# Mutating a Minibinder Against Peptide-Methionine (S)-S-Oxide Reductase

The starting design is a 72-residue minibinder that lays its second and third helices against a peptide-methionine (S)-S-oxide reductase from Sar. All structures here are model-generated, and the binding effects are predicted from them rather than measured.

Target sequence: MSFFIRKSPAQLLPEGDCLRGRTYPIPKAPSKETVNFVTGNPMYGPWPVGMEQAMFGMGCFWCSENLFVKMDGVFSTQVGYAQGTTPNPTYEEVCSGNTNQVEVTRIVYDPKIVTYKDLLKVFWSGHDPTVPMAQGNDRGSQYRSGIYYYNDDQKEEALKSR

Starting binder sequence: QNYSERDFRRARRASRRLVADIRRDGGPSPAQMEELRRLLKIARGIYRQDPSSKDKDNLFNYLMNFVHEITQ

Co-folded model of the target and the binder:
């Protein structure tokens, strides 16, 4: 079974560059000033007090971003890579299968408006977690299904939601 | 916000026109990017008002997928 529940990384790796990786962000990487195009809110913290984070791998990260960014209570989203060993990988490098990265969407949300349980419902309904290393027409290890938790409450909710 | 079906059809038409204009022009001007952002917010609002509608969801996804295309 390729589905996973795992502690979220401290930093999301940006969409972008090369097999050996880089110690610096690639040109397509968001800066700290970059705002989400839809919501207009910052992609990086600090965010307003009370905002929480969630992170999912559920196939193509643009497709998954579209599902969450349209929800009321979602403050910002950012797509990127988690779980691999190549720092700051490119899309082309990830598609090669040589980075072991997972395409993820990180969601910043207002828990007074949308709950983590609500986000989990979208996660489970928005893809097929039983298909290893593929989602729809997208095949490869970067399309693995999984939940990255930020705290113990999220870990418990994720385990219960299975 | 209270969007009518006429508002949806107008937003859909404006969205298709803007996408076509941006493609013809070989990329968006700053004004076109602002219009794209505005239409996205309208499409999101229309979707939120009627989330079971496949057509309204499709409009939002159409615009979002275009944004992903032009910002790569």

Binder residues M33, L36, R37 and L40 on helix 2, with V67 on helix 3, gather around the target's loop residue F37. Binder R44, Y47 and F60 lie against target K70, which forms a salt bridge with binder D57. A second salt bridge joins binder R48 to target D72. Further along helix 3, binder M64, N65 and H68 meet target N66, while H68 and the terminal Q72 rest against target W62.

## Candidate 1: Y47H

Incorporating Y47H is predicted to leave affinity about the same. On helix 2, histidine lies against target K70 as tyrosine does, so either ring appears adequate to cover the lysine. The starting design remains the baseline.

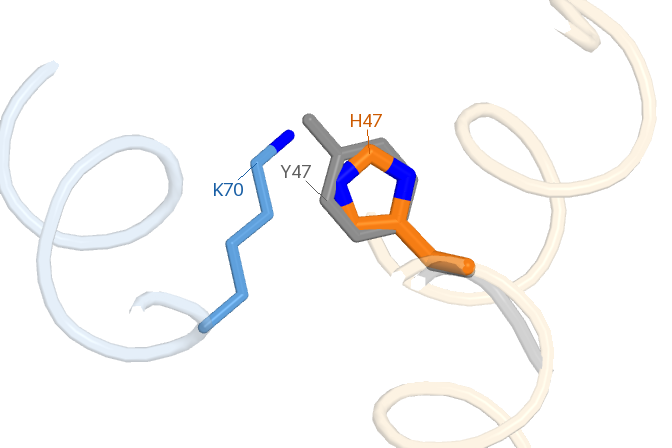
Y47H beside target K70, with the old binder overlaid on the new pose; the old side chain is gray, the new one orange and the target residue blue. Here and below, any dashes link polar atoms that lie close in one sampled model; the text follows the consensus of the predictions, so the two can differ.

## Candidate 2: L40A

Our model suggests that L40A enhances recognition of the target. Leucine on helix 2 presses against target F37, whereas alanine only grazes F37 and V38. Binder L36 loses its packing against F37, but binder F60 now reaches target V38 and binder M64 reaches F37. Removing bulk plausibly lets helix 3 settle against this loop. L40A joins the baseline.

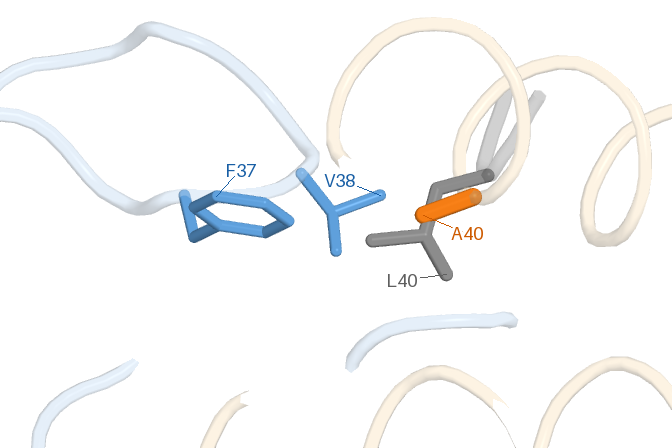
L40A beside target F37 and V38.

## Candidate 3: R48I

In the model, R48I seems to enhance affinity. Arginine on helix 2 makes a salt bridge with target D72 and hydrogen bonds to the backbone of target K70 and M71. Isoleucine gives these up and simply packs against M71 and D72. Meanwhile binder R44, one turn away, gains hydrogen bonds to the target backbone at V69, M71 and V74, which may more than repay the loss. The baseline now carries L40A and R48I.

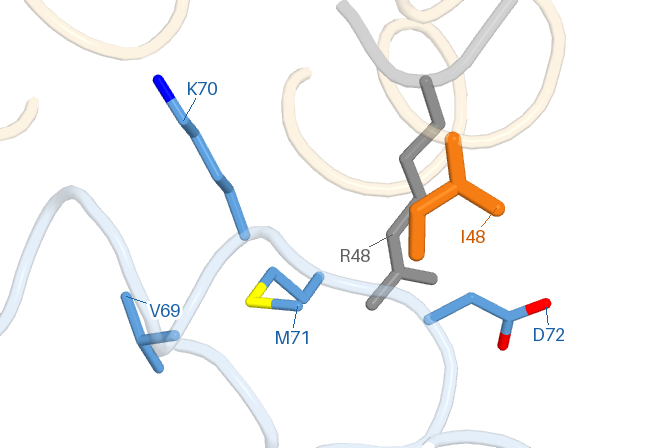
R48I with target V69, K70, M71 and D72.

## Candidate 4: A40P

The modelled interaction of the A40P variant loses strength against the baseline. Binder A40 now rests against target F37, but proline makes only glancing contact, and binder R37 loses its hydrogen bond to the F37 backbone. Proline lacks an amide hydrogen and probably distorts helix 2. Alanine stays.

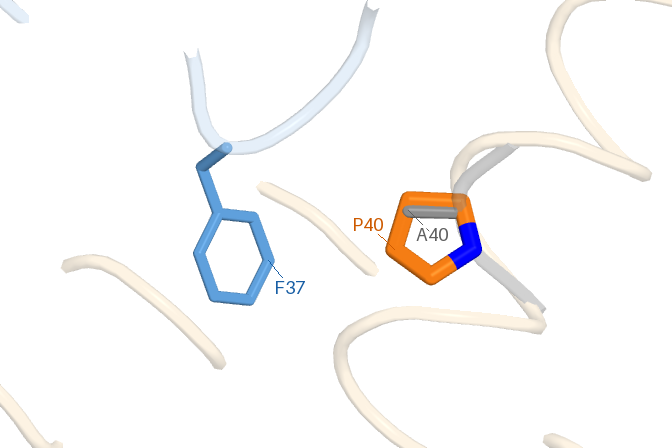
A40P near target F37, with the old binder overlaid on the new pose.

## Candidate 5: V67H

The predicted effect of V67H is that binding gets neither stronger nor weaker. Both side chains reach target F37 from helix 3, and binder L36 regains its packing there. The position apparently tolerates a more polar ring, but the mutation is not carried forward.

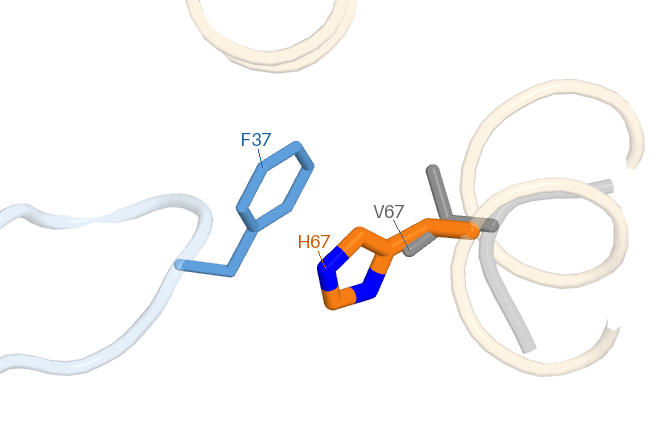
V67H beside target F37.

## Candidate 6: F60Q

Incorporating F60Q is expected to reduce affinity. Phenylalanine on helix 3 spans target V38, V69 and K70, while glutamine keeps only K70. Binder M64 also leaves target F37. Although binder L36 gains packing on F37 and binder N61 hydrogen-bonds to K70, these seem insufficient to replace a nonpolar ring over two valines. F60 stays.

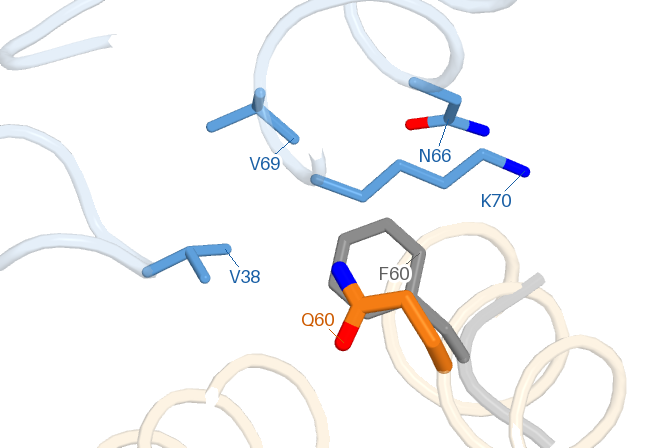
F60Q with target V38, N66, V69 and K70.

## Candidate 7: A40M

Our model suggests that A40M hinders recognition of the target. Methionine touches target V38 as well as F37, and binder L36 returns to F37, but binder M64 loses that contact. This resembles the arrangement with the original leucine, suggesting that bulk on helix 2 competes with helix 3 for the loop. The baseline is unchanged.

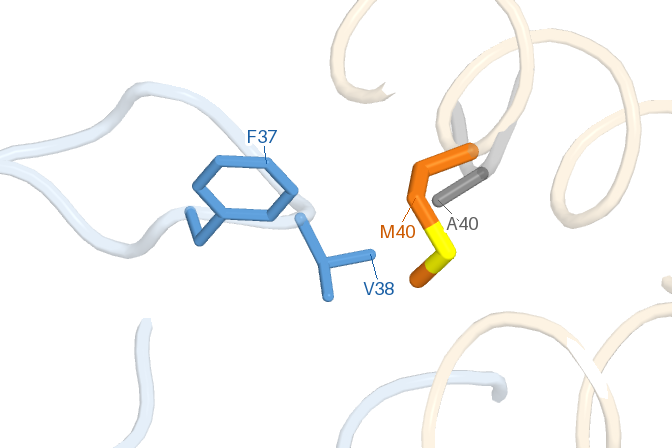
A40M beside target F37 and V38.

## Candidate 8: R37M

R37M seems to diminish predicted affinity. Methionine preserves this helix 2 position's packing against target F37, but its side chain cannot donate arginine's hydrogen bond to the F37 backbone. That loss probably outweighs the added contact between binder L36 and F37. Arginine is retained.

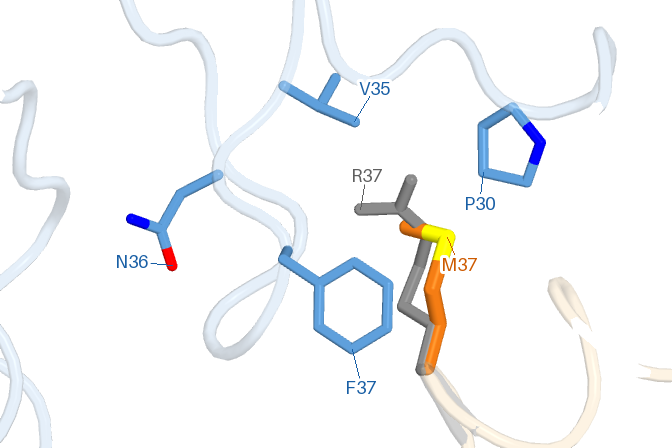
R37M with target P30, V35, N36 and F37, the old binder overlaid on the new pose.

## Candidate 9: R44Y

The computed interaction of the R44Y variant is far weaker than the baseline's. Arginine on helix 2 lies against target V38 and K70 and hydrogen-bonds to the target backbone at V69, M71 and V74. The variant cannot be placed reliably, so its contacts are unknown. A rigid ring with one hydroxyl is presumably unable to replace arginine's several donors. R44 stays.

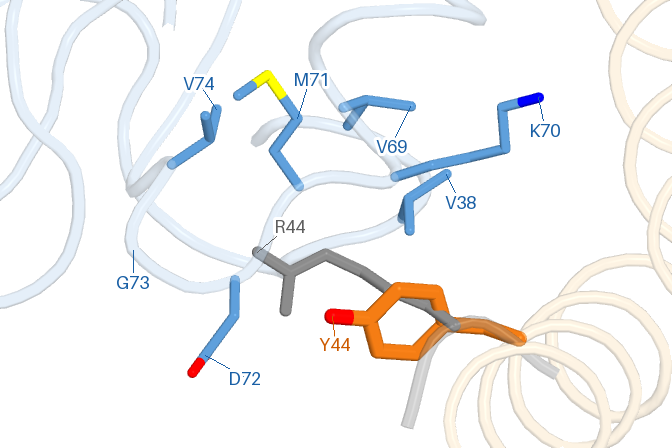
R44Y with target V38 and V69 through V74.

## Candidate 10: A40I

The expected effect of A40I is weaker binding. Isoleucine contacts target V38 in addition to F37, but binder R44 loses V38 and binder M64 loses F37. As with methionine, a larger residue here appears to gain contact at its neighbours' expense. Alanine is kept.

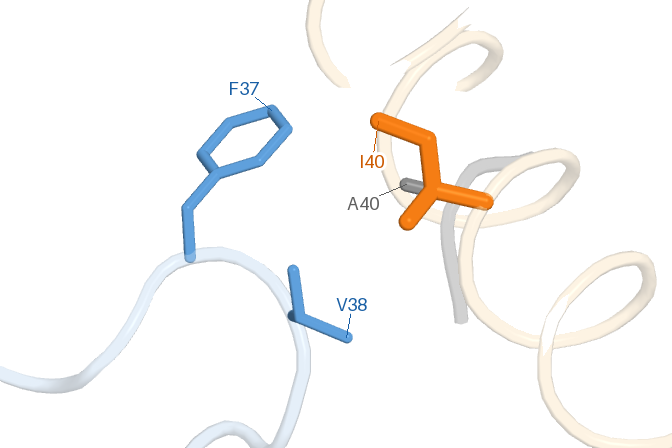
A40I beside target F37 and V38.

## Candidate 11: H68Y

Incorporating H68Y is not predicted to alter affinity appreciably. Both rings reach target W62 from helix 3. Tyrosine exchanges histidine's hydrogen bond to target N66 for bonds to target E65 and the W62 backbone, while binder N61 replaces binder N65 as a partner for N66. These exchanges appear to balance, and the baseline keeps histidine.

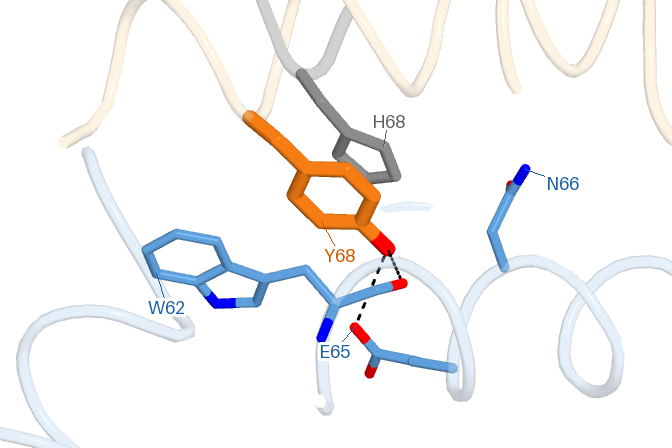
H68Y with target W62, E65 and N66.

## Candidate 12: H68P

Our model suggests that H68P greatly hinders recognition of the target. Proline still touches target W62, and binder L36 gains contact with target F37, but the hydrogen bond to target N66 disappears. Unlike tyrosine, proline supplies no substitute bond, and it may also disturb the end of helix 3. The mutation is dropped.

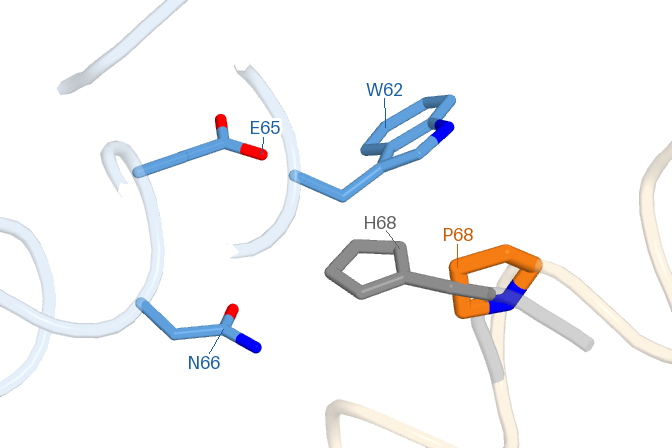
H68P with target W62, E65 and N66.

## Candidate 13: L36W

In the model, L36W seems to diminish affinity. Leucine on helix 2 only brushes target F37, whereas tryptophan packs against it. Across the interface, however, binder H68 loses its hydrogen bond to target N66, perhaps because the large ring shifts how the binder sits. Leucine stays.

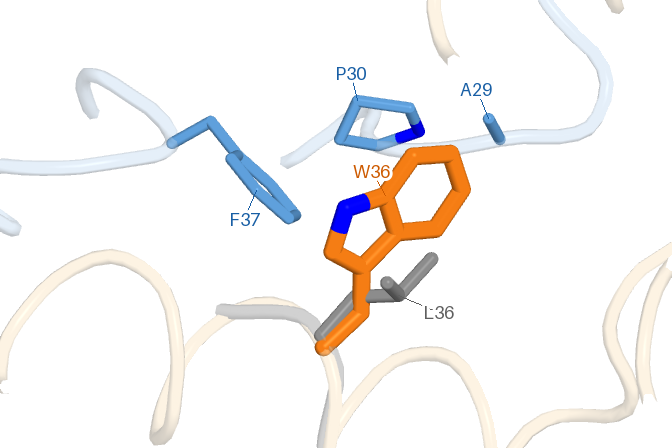
L36W with target A29, P30 and F37, the old binder overlaid on the new pose.

## Candidate 14: Y47F

The predicted interaction of the Y47F variant keeps roughly the strength of the baseline. Phenylalanine covers target K70 as tyrosine does. Together with the earlier histidine result, this suggests that the hydroxyl contributes little. The baseline keeps tyrosine.

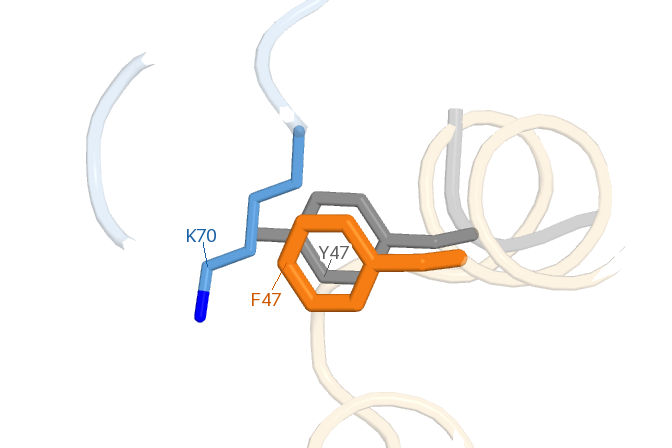
Y47F beside target K70.

## Candidate 15: R37W

The computed effect of R37W is that binding gets much weaker. Like methionine, tryptophan retains contact with target F37 but loses the hydrogen bond to its backbone. The contacts do not explain why the penalty is larger here, although a bulky ring may be harder to accommodate. Arginine stays.

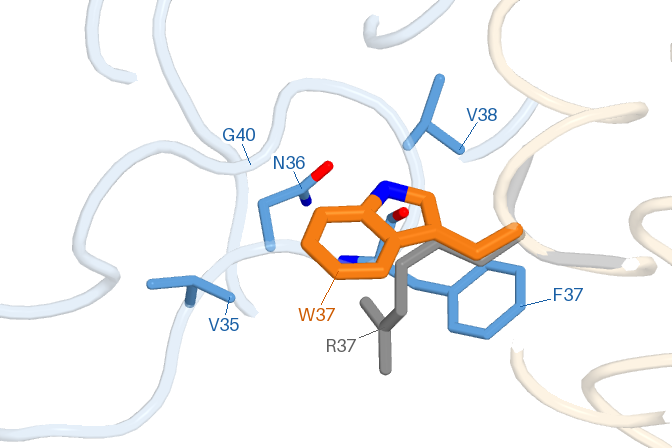
R37W with target V35, N36, F37, V38 and G40.

## Candidate 16: I48M

Incorporating I48M is predicted to reduce affinity sharply. Isoleucine meets both target M71 and D72, whereas methionine meets only D72. Since both side chains are nonpolar, the difference probably lies in how isoleucine's compact, branched shape fits this loop. I48 is retained.

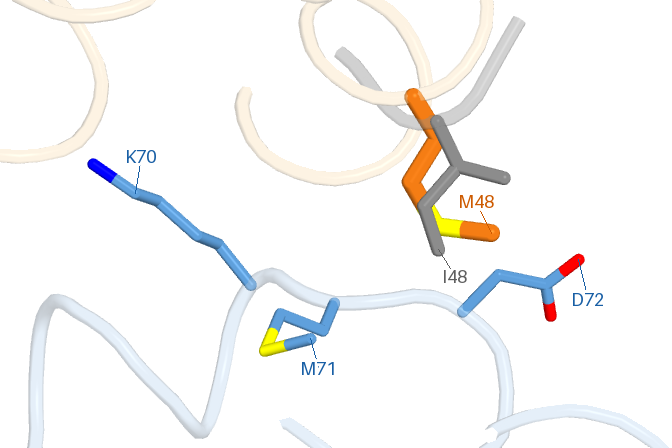
I48M with target K70, M71 and D72.

## Candidate 17: I48K

Our model suggests that I48K severely hinders recognition of the target. Lysine restores a salt bridge with target D72 but gives up packing against target M71, and binder R44 loses its bond to the backbone of target V74. Arginine, methionine and lysine all trail isoleucine, suggesting that fit matters more here than complementary charge. The baseline stands.

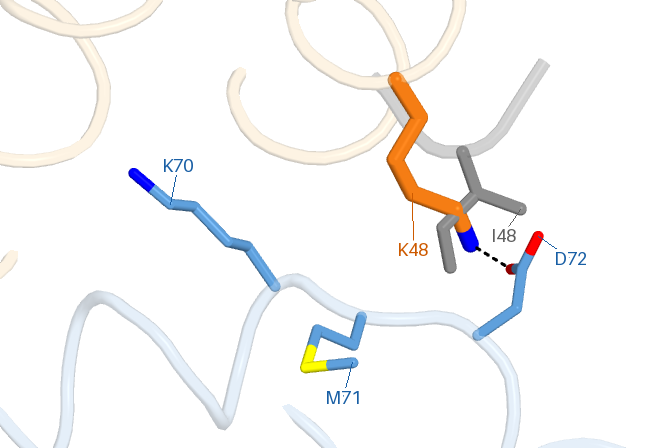
I48K with target K70, M71 and D72.

## Candidate 18: M64H

M64H seems to lower computed affinity. Methionine on helix 3 covers target F37 and V38. Histidine keeps V38 but trades F37 for target E65 and N66, forming a hydrogen bond to N66 as binder H68 loses its own. Binder N61 gains a bond to target K70, yet the new polar contacts apparently fail to offset the losses. Methionine stays.

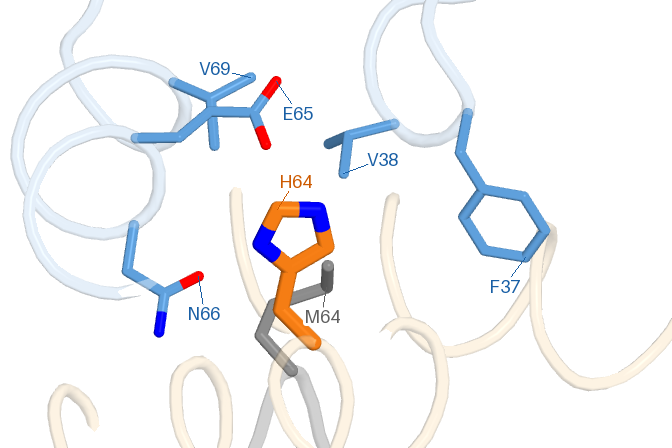
M64H with target F37, V38, E65, N66 and V69.

## The final design and the target's preferences

The best design carries L40A and R48I. Its interface is modelled with confidence, and it is predicted to bind far better than the starting design.

Final binder sequence: QNYSERDFRRARRASRRLVADIRRDGGPSPAQMEELRRLAKIARGIYIQDPSSKDKDNLFNYLMNFVHEITQ

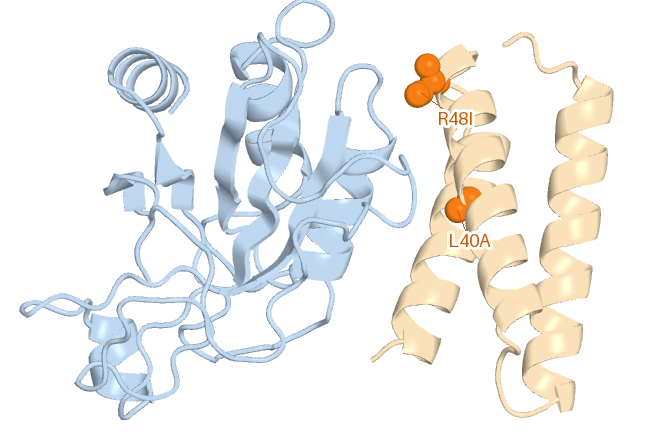
The final complex, with the target pale blue, the binder pale orange and the side chains changed by L40A and R48I as orange spheres.

The predictions favor arginines at binder positions 37 and 44, where they donate hydrogen bonds to the backbone of the target's loops. They also favor nonpolar side chains at binder positions 60 and 64, with phenylalanine and methionine together covering target F37, V38 and V69. Among the residues tried, small alanine suits binder position 40 best, apparently leaving room for that packing, and branched isoleucine suits position 48, against target M71 and D72.

Other binder positions allow more choice. Position 68 accepts histidine or tyrosine, rings that both contact target W62 and form hydrogen bonds. Position 47 accepts each aromatic residue tried, and position 67 takes valine or histidine.

The predictions disfavor added bulk at binder positions 36 and 40, proline at helical positions 40 and 68, polar replacements at 60 and 64, and loss of the arginine at 37 or 44. They also disfavor long, flexible side chains at 48, even those that form a salt bridge with target D72.